Minibinder variants against the Cas4 exonuclease

The target is the CRISPR-associated exonuclease Cas4 from Balneolaceae.

Target sequence: MNQPSPITGTEVAYYFICARKLWFFAHNIQCEQESDAVRLGKHIHETSYKREKKEVSIDGVIVVDWMDHEEKIIHEVKKSASMDKAHTWQLKYYMWYLEQKGMHIADEGSMENYPDQPEKRGYIGELNYPKLRQTERIVLSKADREELENKILPNIRKIKNRDKPPKTVEWEICKSCSYNELCYS

Starting binder sequence: MTILEEIIEDAKKLNLKKLKALLDIYKILLEYYKKKGGKRAKKNVKWAKKNIFITKKAIKIRKIIDKLEN

Backbone model:
Amino acid sequence: MNQPSPITGTEVAYYFICARKLWFFAHNIQCEQESDAVRLGKHIHETSYKREKKEVSIDGVIVVDWMDHEEKIIHEVKKSASMDKAHTWQLKYYMWYLEQKGMHIADEGSMENYPDQPEKRGYIGELNYPKLRQTERIVLSKADREELENKILPNIRKIKNRDKPPKTVEWEICKSCSYNELCYS
Amino acid sequence: MTILEEIIEDAKKLNLKKLKALLDIYKILLEYYKKKGGKRAKKNVKWAKKNIFITKKAIKIRKIIDKLEN
Repeated sequence: MNQPSPITGTEVAYYFICARKLWFFAHNIQCEQESDAVRLGKHIHETSYKREKKEVSIDGVIVVDWMDHEEKIIHEVKKSASMDKAHTWQLKYYMWYLEQKGMHIADEGSMENYPDQPEKRGYIGELNYPKLRQTERIVLSKADREELENKILPNIRKIKNRDKPPKTVEWEICKSCSYNELCYS
Repeated sequence: MTILEEIIEDAKKLNLKKLKALLDIYKILLEYYKKKGGKRAKKNVKWAKKNIFITKKAIKIRKIIDKLEN
């Protein structure tokens, strides 16, 4: 009778990057936030513990940087030097999650019919890439909802439920991955 | 649209489970905006308080509707 933990936005992003990274993250093998410093053997655990207590988490599912409730826009800022599918689907997942909780999230129809009327339209998303000086508008389509419900979320659950981490298949992605030592040691 | 109209619309459109979940989200957002401070956060505090009020009233109405529908 175990209730599965909710899928986090980070897990959605990792799903599009590497299933093995997703598995390590989901099983609390979190090399990401300790980058190169952890391997030095200093009093890192004590310092990391204090630093982690300062971090703000919103239920472990949603990280909300900025919401404009008047215009009904959910803003996310990405420091990445590239726009990629992982960031887009992470925001789409946040919008889907909020909709499951009762918030009015726009679709392609309401956006077409009421683009300037936020109350009738519902919430849309906006990804900002400052390094690229680019902004991506995100509307959660009916197809996006179906893909989340029927493919993305079930596949994430399958990966998280594996007894062993999935195999690594792409060296180029692995070069810059914070989990490289775990995968190739 | 009036506050009463919003209360009735929410009670008609959302089931009790969703209304309770939405109330929890508005409470979390209220506390976040209170801690953040600043002019934009003050505006969002007002927004969150308004929606907490609306959702609490919608929950009361929804409970009545659910009892009548069995």

All structures, and all judgments of whether a mutation strengthens, weakens or preserves binding, are computed rather than measured.

Candidate 1 makes K18E in helix 2 of the binder and gives a large predicted loss against the starting design, which serves as the parent sequence. K18 only grazes target E99, Q100 and K101, and with glutamate there the binder cannot be placed reliably. Reversing the charge so near target E99 may introduce repulsion.

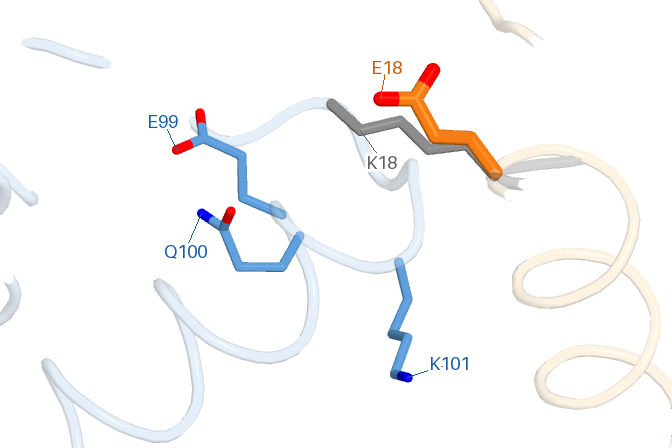
K18E is overlaid on the parent's pose, with the old side chain in gray, the new one in orange and target E99, Q100 and K101 in blue. Each close-up shows one of several predicted models, with close polar atoms joined by dashes; the discussion ignores those that don't recur across predictions.

Candidate 2, L22W in helix 2, is a large predicted loss. Binder L22 forms a backbone-to-backbone hydrogen bond with target K101 and rests against G102 and M103. The variant has no dependable pose, plausibly because tryptophan is too bulky for a spot where the two backbones meet.

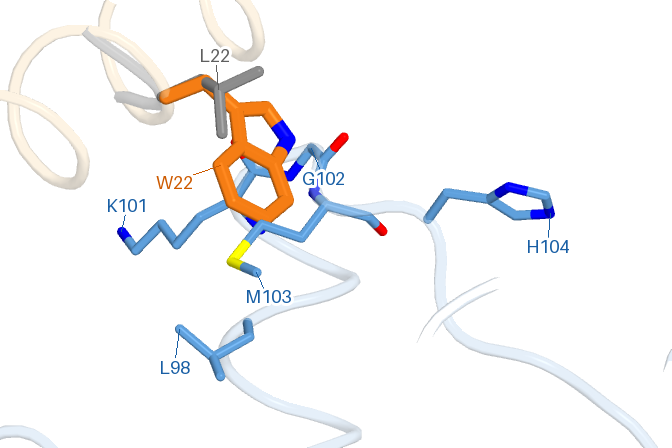
L22W is overlaid on the parent's pose beside target L98, K101, G102, M103 and H104.

Candidate 3 combines L22I/K43M, and a large predicted loss follows. Isoleucine reshapes the side chain facing target G102 and M103, while methionine removes the charge behind the salt bridge from binder K43, in helix 3, to target E70. No convincing complex emerges, and either mutation or both could be responsible.

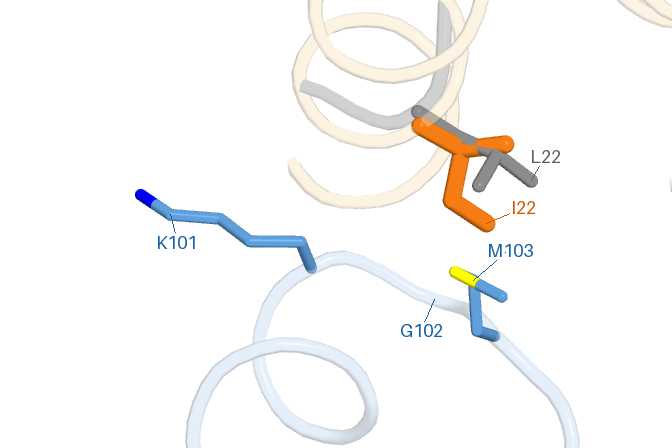
L22I is overlaid on the parent's pose beside target K101, G102 and M103.

With W47K, candidate 4 shows a large predicted loss. Binder W47, in helix 3, lies against target H69, whereas the lysine variant finds no clear placement. A flexible, charged chain is probably a poor substitute for a broad ring next to the histidine.

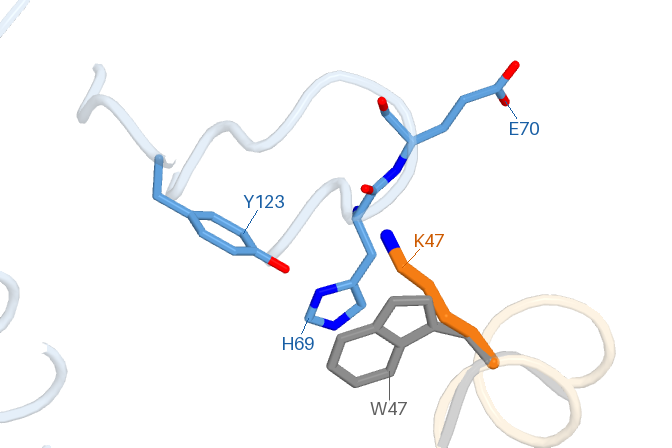
W47K is overlaid on the parent's pose beside target H69, E70 and Y123.

Candidate 5 carries L22V and gives a predicted loss, with the binding mode left uncertain. Valine is hydrophobic, but it is shorter than leucine and branches next to the backbone. It may fit less well against target G102 and M103, and it generally suits a helix less.

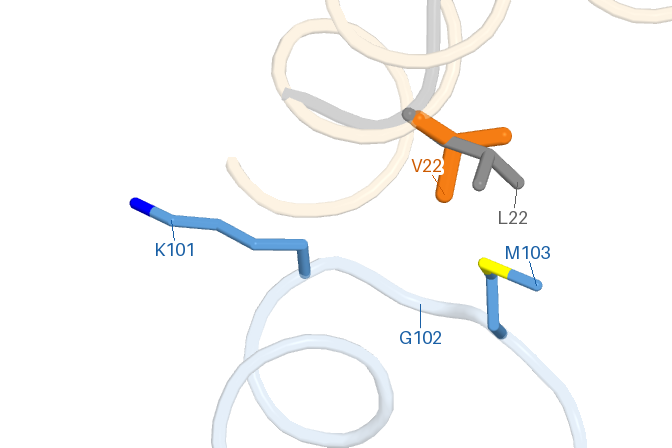
L22V is overlaid on the parent's pose beside target K101, G102 and M103.

Candidate 6, K36Q in helix 2, brings a large predicted gain. Binder K36 has no persistent partner, and Q36 just brushes target K54. Elsewhere, binder L14 and K18 settle against target G102 and Q100 respectively, while binder R40 leaves target W66. The light new contact at position 36 seems too small to explain the gain, and relief of repulsion between two lysines may matter more. K36Q joins the parent sequence.

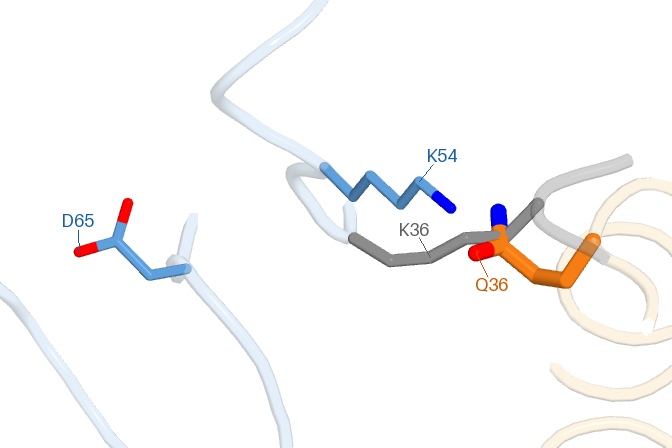
K36Q is shown with target K54 and D65.

Candidate 7 adds W47T, for a large predicted loss. Small, polar threonine replaces the ring that covers target H69, and the binder no longer docks convincingly. Lost nonpolar surface is a likely cause.

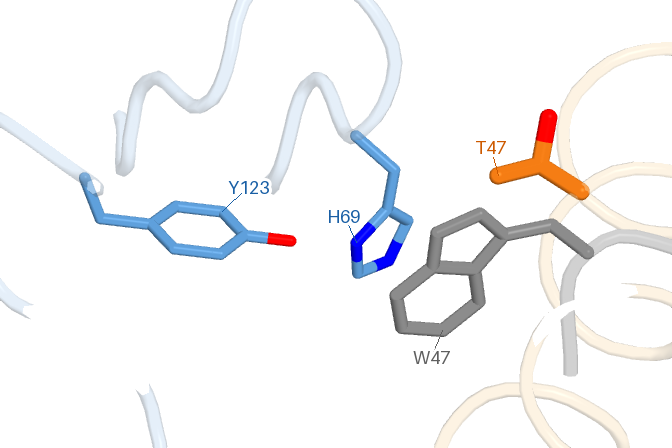
W47T is shown with target H69 and Y123.

L22A, candidate 8, produces a large predicted loss and no trustworthy pose. Alanine could in principle keep the backbone hydrogen bond to target K101, but it offers little to set against G102 and M103. With smaller and larger replacements both faring poorly, the site appears to select for leucine's size and shape.

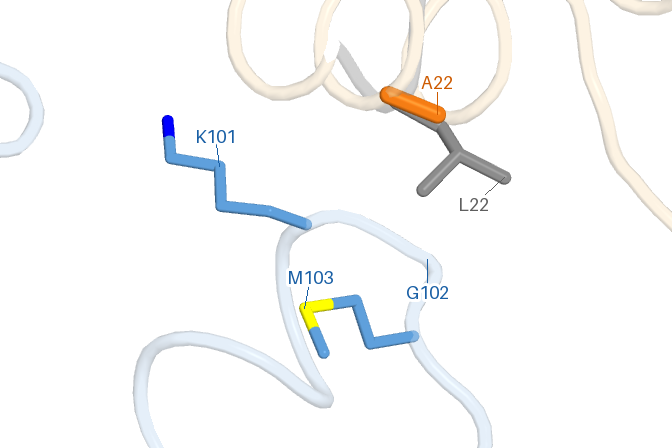
L22A is shown with target K101, G102 and M103.

Candidate 9, Q36N, leaves predicted binding about the same. The shorter amide gives up the faint contact with target K54 at no evident cost, which supports the idea that removing lysine is the main benefit at this position. The parent sequence keeps Q36.

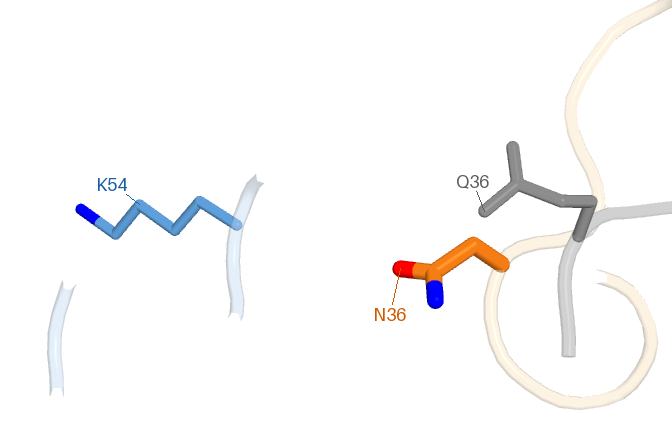
Q36N is shown with target K54.

Candidate 10 introduces N44D in helix 3 and is predicted to be neutral. Asparagine and aspartate both only skim target H69, so this parent seems to accommodate a negative charge at the margin of the interface. The mutation is not carried forward.

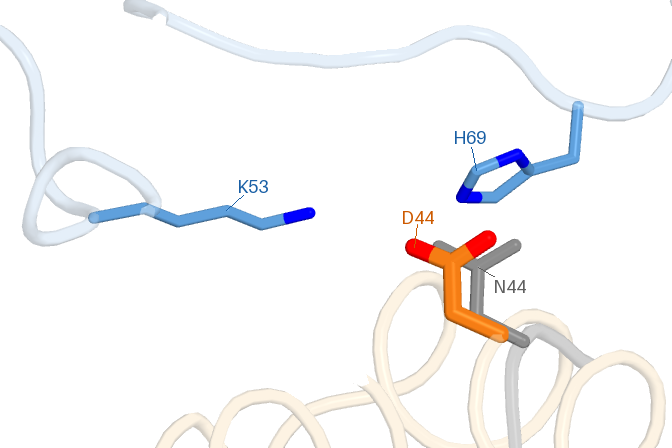
N44D is shown with target K53 and H69.

Candidate 11 makes A21F/Y32Q, both in helix 2, and yields a predicted gain. Binder F21 lies against target K101, as alanine does. Binder Y32 hydrogen bonds to the backbone of target K54 and contacts E55 and V56, whereas Q32 sits against the strand residues V56 and S57 and bonds to the S57 backbone. Binder L29 and Y33 also pick up target V56, and binder Q36 gains a hydrogen bond to the backbone of target K54. The slimmer glutamine may let the helix seat more closely along the strand, although this candidate alone cannot apportion the credit. Both mutations enter the parent sequence.

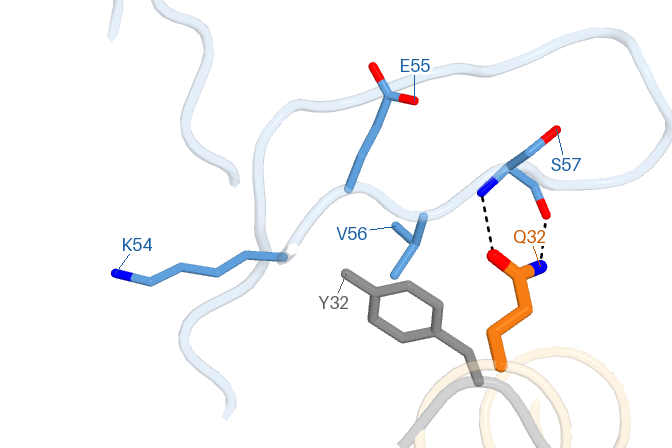
Y32Q is shown with target K54, E55, V56 and S57.

For candidate 12, W47F, the prediction is essentially unchanged. Phenylalanine leans on target H69 as tryptophan does, suggesting that a single aromatic ring is enough and that the indole NH is dispensable. W47 stays in the parent sequence.

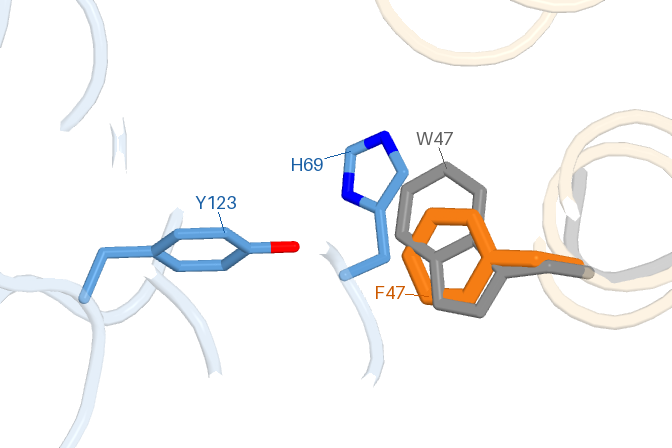
W47F is shown with target H69 and Y123.

Candidate 13, L29V in helix 2, results in a large predicted loss. Binder L29 nestles against target V56 and I58, a hydrophobic patch on the strand, and the variant cannot be positioned with confidence. Valine probably lacks the reach to cover that patch.

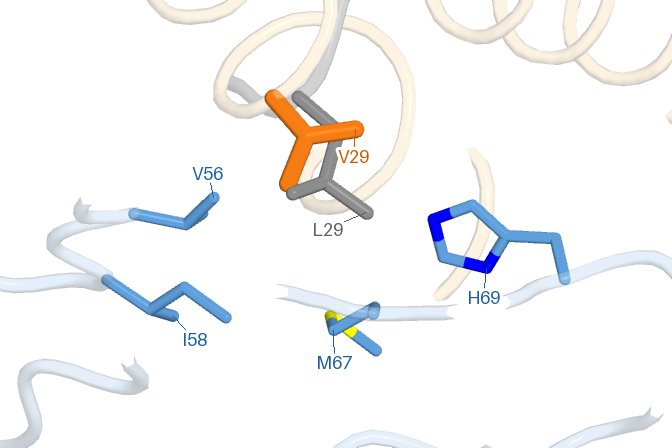
L29V is shown with target V56, I58, M67 and H69.

Candidate 14 repeats N44D on the present parent sequence, and this time it is a large predicted loss. Binder N44 makes only glancing contact with target M67 and H69, and the variant has no reliable pose. These contacts do not explain the difference from candidate 10, but the comparison shows that tolerance of a mutation can depend on the rest of the sequence.

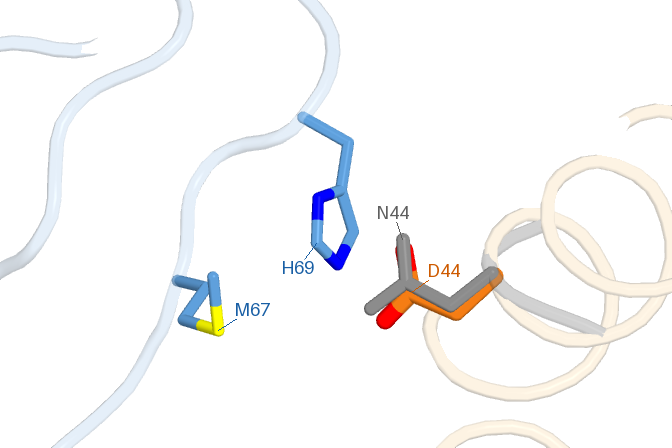
N44D is overlaid on the parent's pose beside target M67 and H69.

Candidate 15, the reversion F21A, gives a predicted gain. Both side chains rest on target K101, so the contacts offer no clear reason for the preference. The variant becomes the parent sequence. It differs from candidate 6 only by Y32Q, which points to that mutation as the source of the gain in candidate 11.

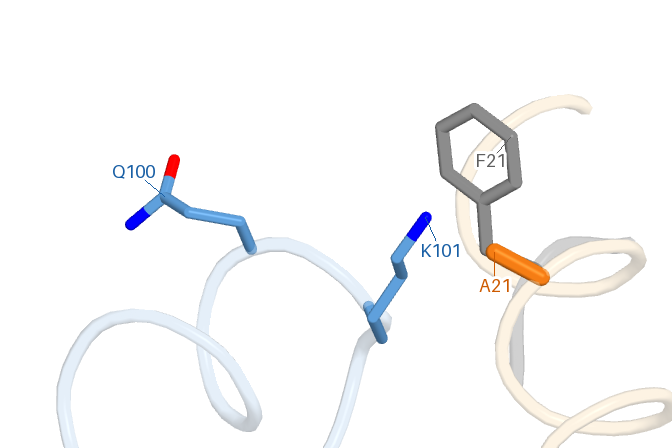
F21A is shown with target Q100 and K101.

Candidate 16 pairs Y33F/R40N and incurs a large predicted loss, with no credible complex. Binder Y33, in helix 2, contacts target V56 and H69 and hydrogen bonds to H69, a bond that a phenylalanine side chain cannot make. Binder R40, in helix 3, lies along target K54 and W66. Asparagine would remove the like-charge pairing with K54, but it may be too short to keep those contacts. The effects of the two mutations cannot be separated.

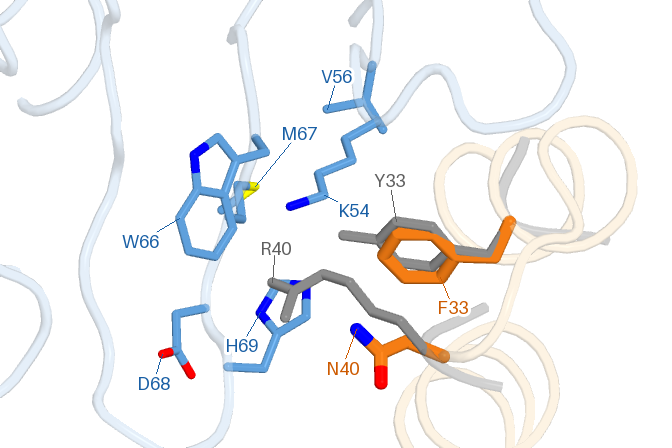
Y33F/R40N is overlaid on the parent's pose beside target K54, V56, W66 and H69.

Q32V, candidate 17, makes little difference to predicted binding. Valine gives up the hydrogen bond to the backbone of target S57 and only lightly meets E55, V56 and S57. Binder L29 and Y33 lose their packing with target V56, as does binder Q36 with target K54, while binder I25 gains target L98. It is unclear from the contacts why these changes cost so little, but the S57 bond appears inessential, and the benefit of Y32Q may lie partly in removing the large ring. The parent sequence retains Q32.

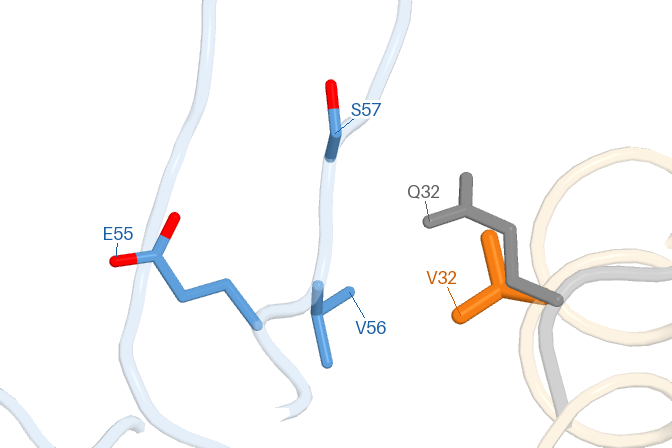
Q32V is shown with target E55, V56 and S57.

Candidate 18 carries W47V and comes out as a predicted loss. Valine still sits against target H69, but presumably covers less of it than an aromatic ring does. The setback is milder than with lysine or threonine, which fits a preference for nonpolar surface, although those candidates have different parents.

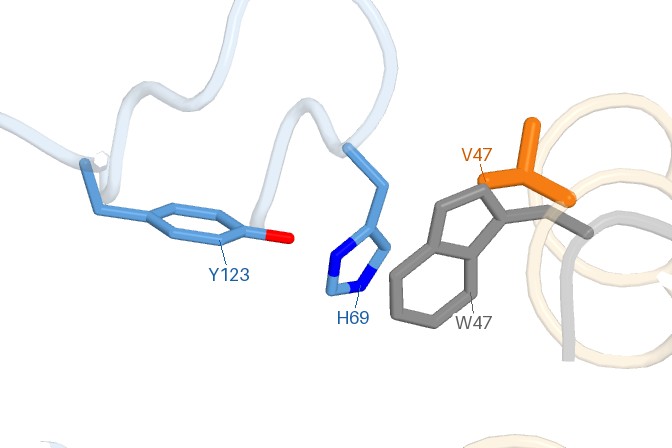
W47V is shown with target H69 and Y123.

The best design overall is candidate 15. It differs from the start by Y32Q/K36Q, shows a large predicted gain over it and has a confidently modelled interface.

Final binder sequence: MTILEEIIEDAKKLNLKKLKALLDIYKILLEQYKKQGGKRAKKNVKWAKKNIFITKKAIKIRKIIDKLEN

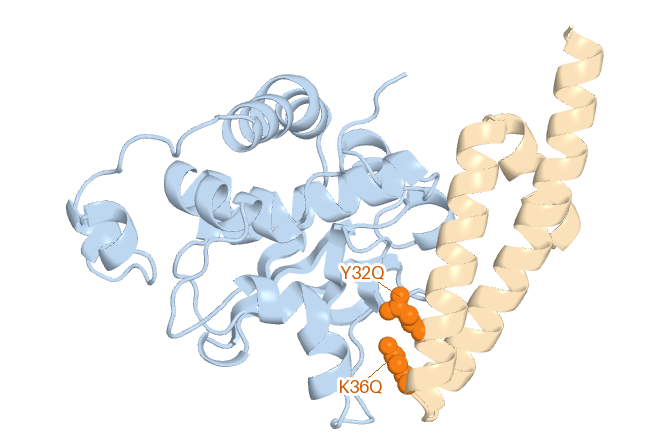
The final complex is shown with the target in pale blue, the binder in pale orange and the Y32Q/K36Q side chains as orange spheres.

Against this target, the predictions favor a binder whose helix 2 spans two patches. At target K101, G102 and M103, they favor leucine at binder position 22 over tryptophan, valine or alanine, with L14, K18, A21 and I25 making the surrounding contacts and alanine preferred to phenylalanine at 21. Along target K53 to I58, they favor leucine at binder position 29 for the hydrophobic V56 and I58, a side chain smaller than tyrosine at 32 (glutamine or valine), and a neutral amide at 36 near K54.

Around target H69, the predictions favor an aromatic ring at binder position 47, either tryptophan or phenylalanine. Binder Y33, R40 and K43, which engage target H69, W66 and E70 respectively, are reasonable to keep, though each is changed only as part of a pair. The substitutions to avoid in the binder are lysine at 36, glutamate at 18, shorter side chains at 22 and 29, and lysine, threonine or valine at 47. Aspartate at 44 is a risk, since its predicted effect ranges from neutral to a large loss depending on the parent sequence.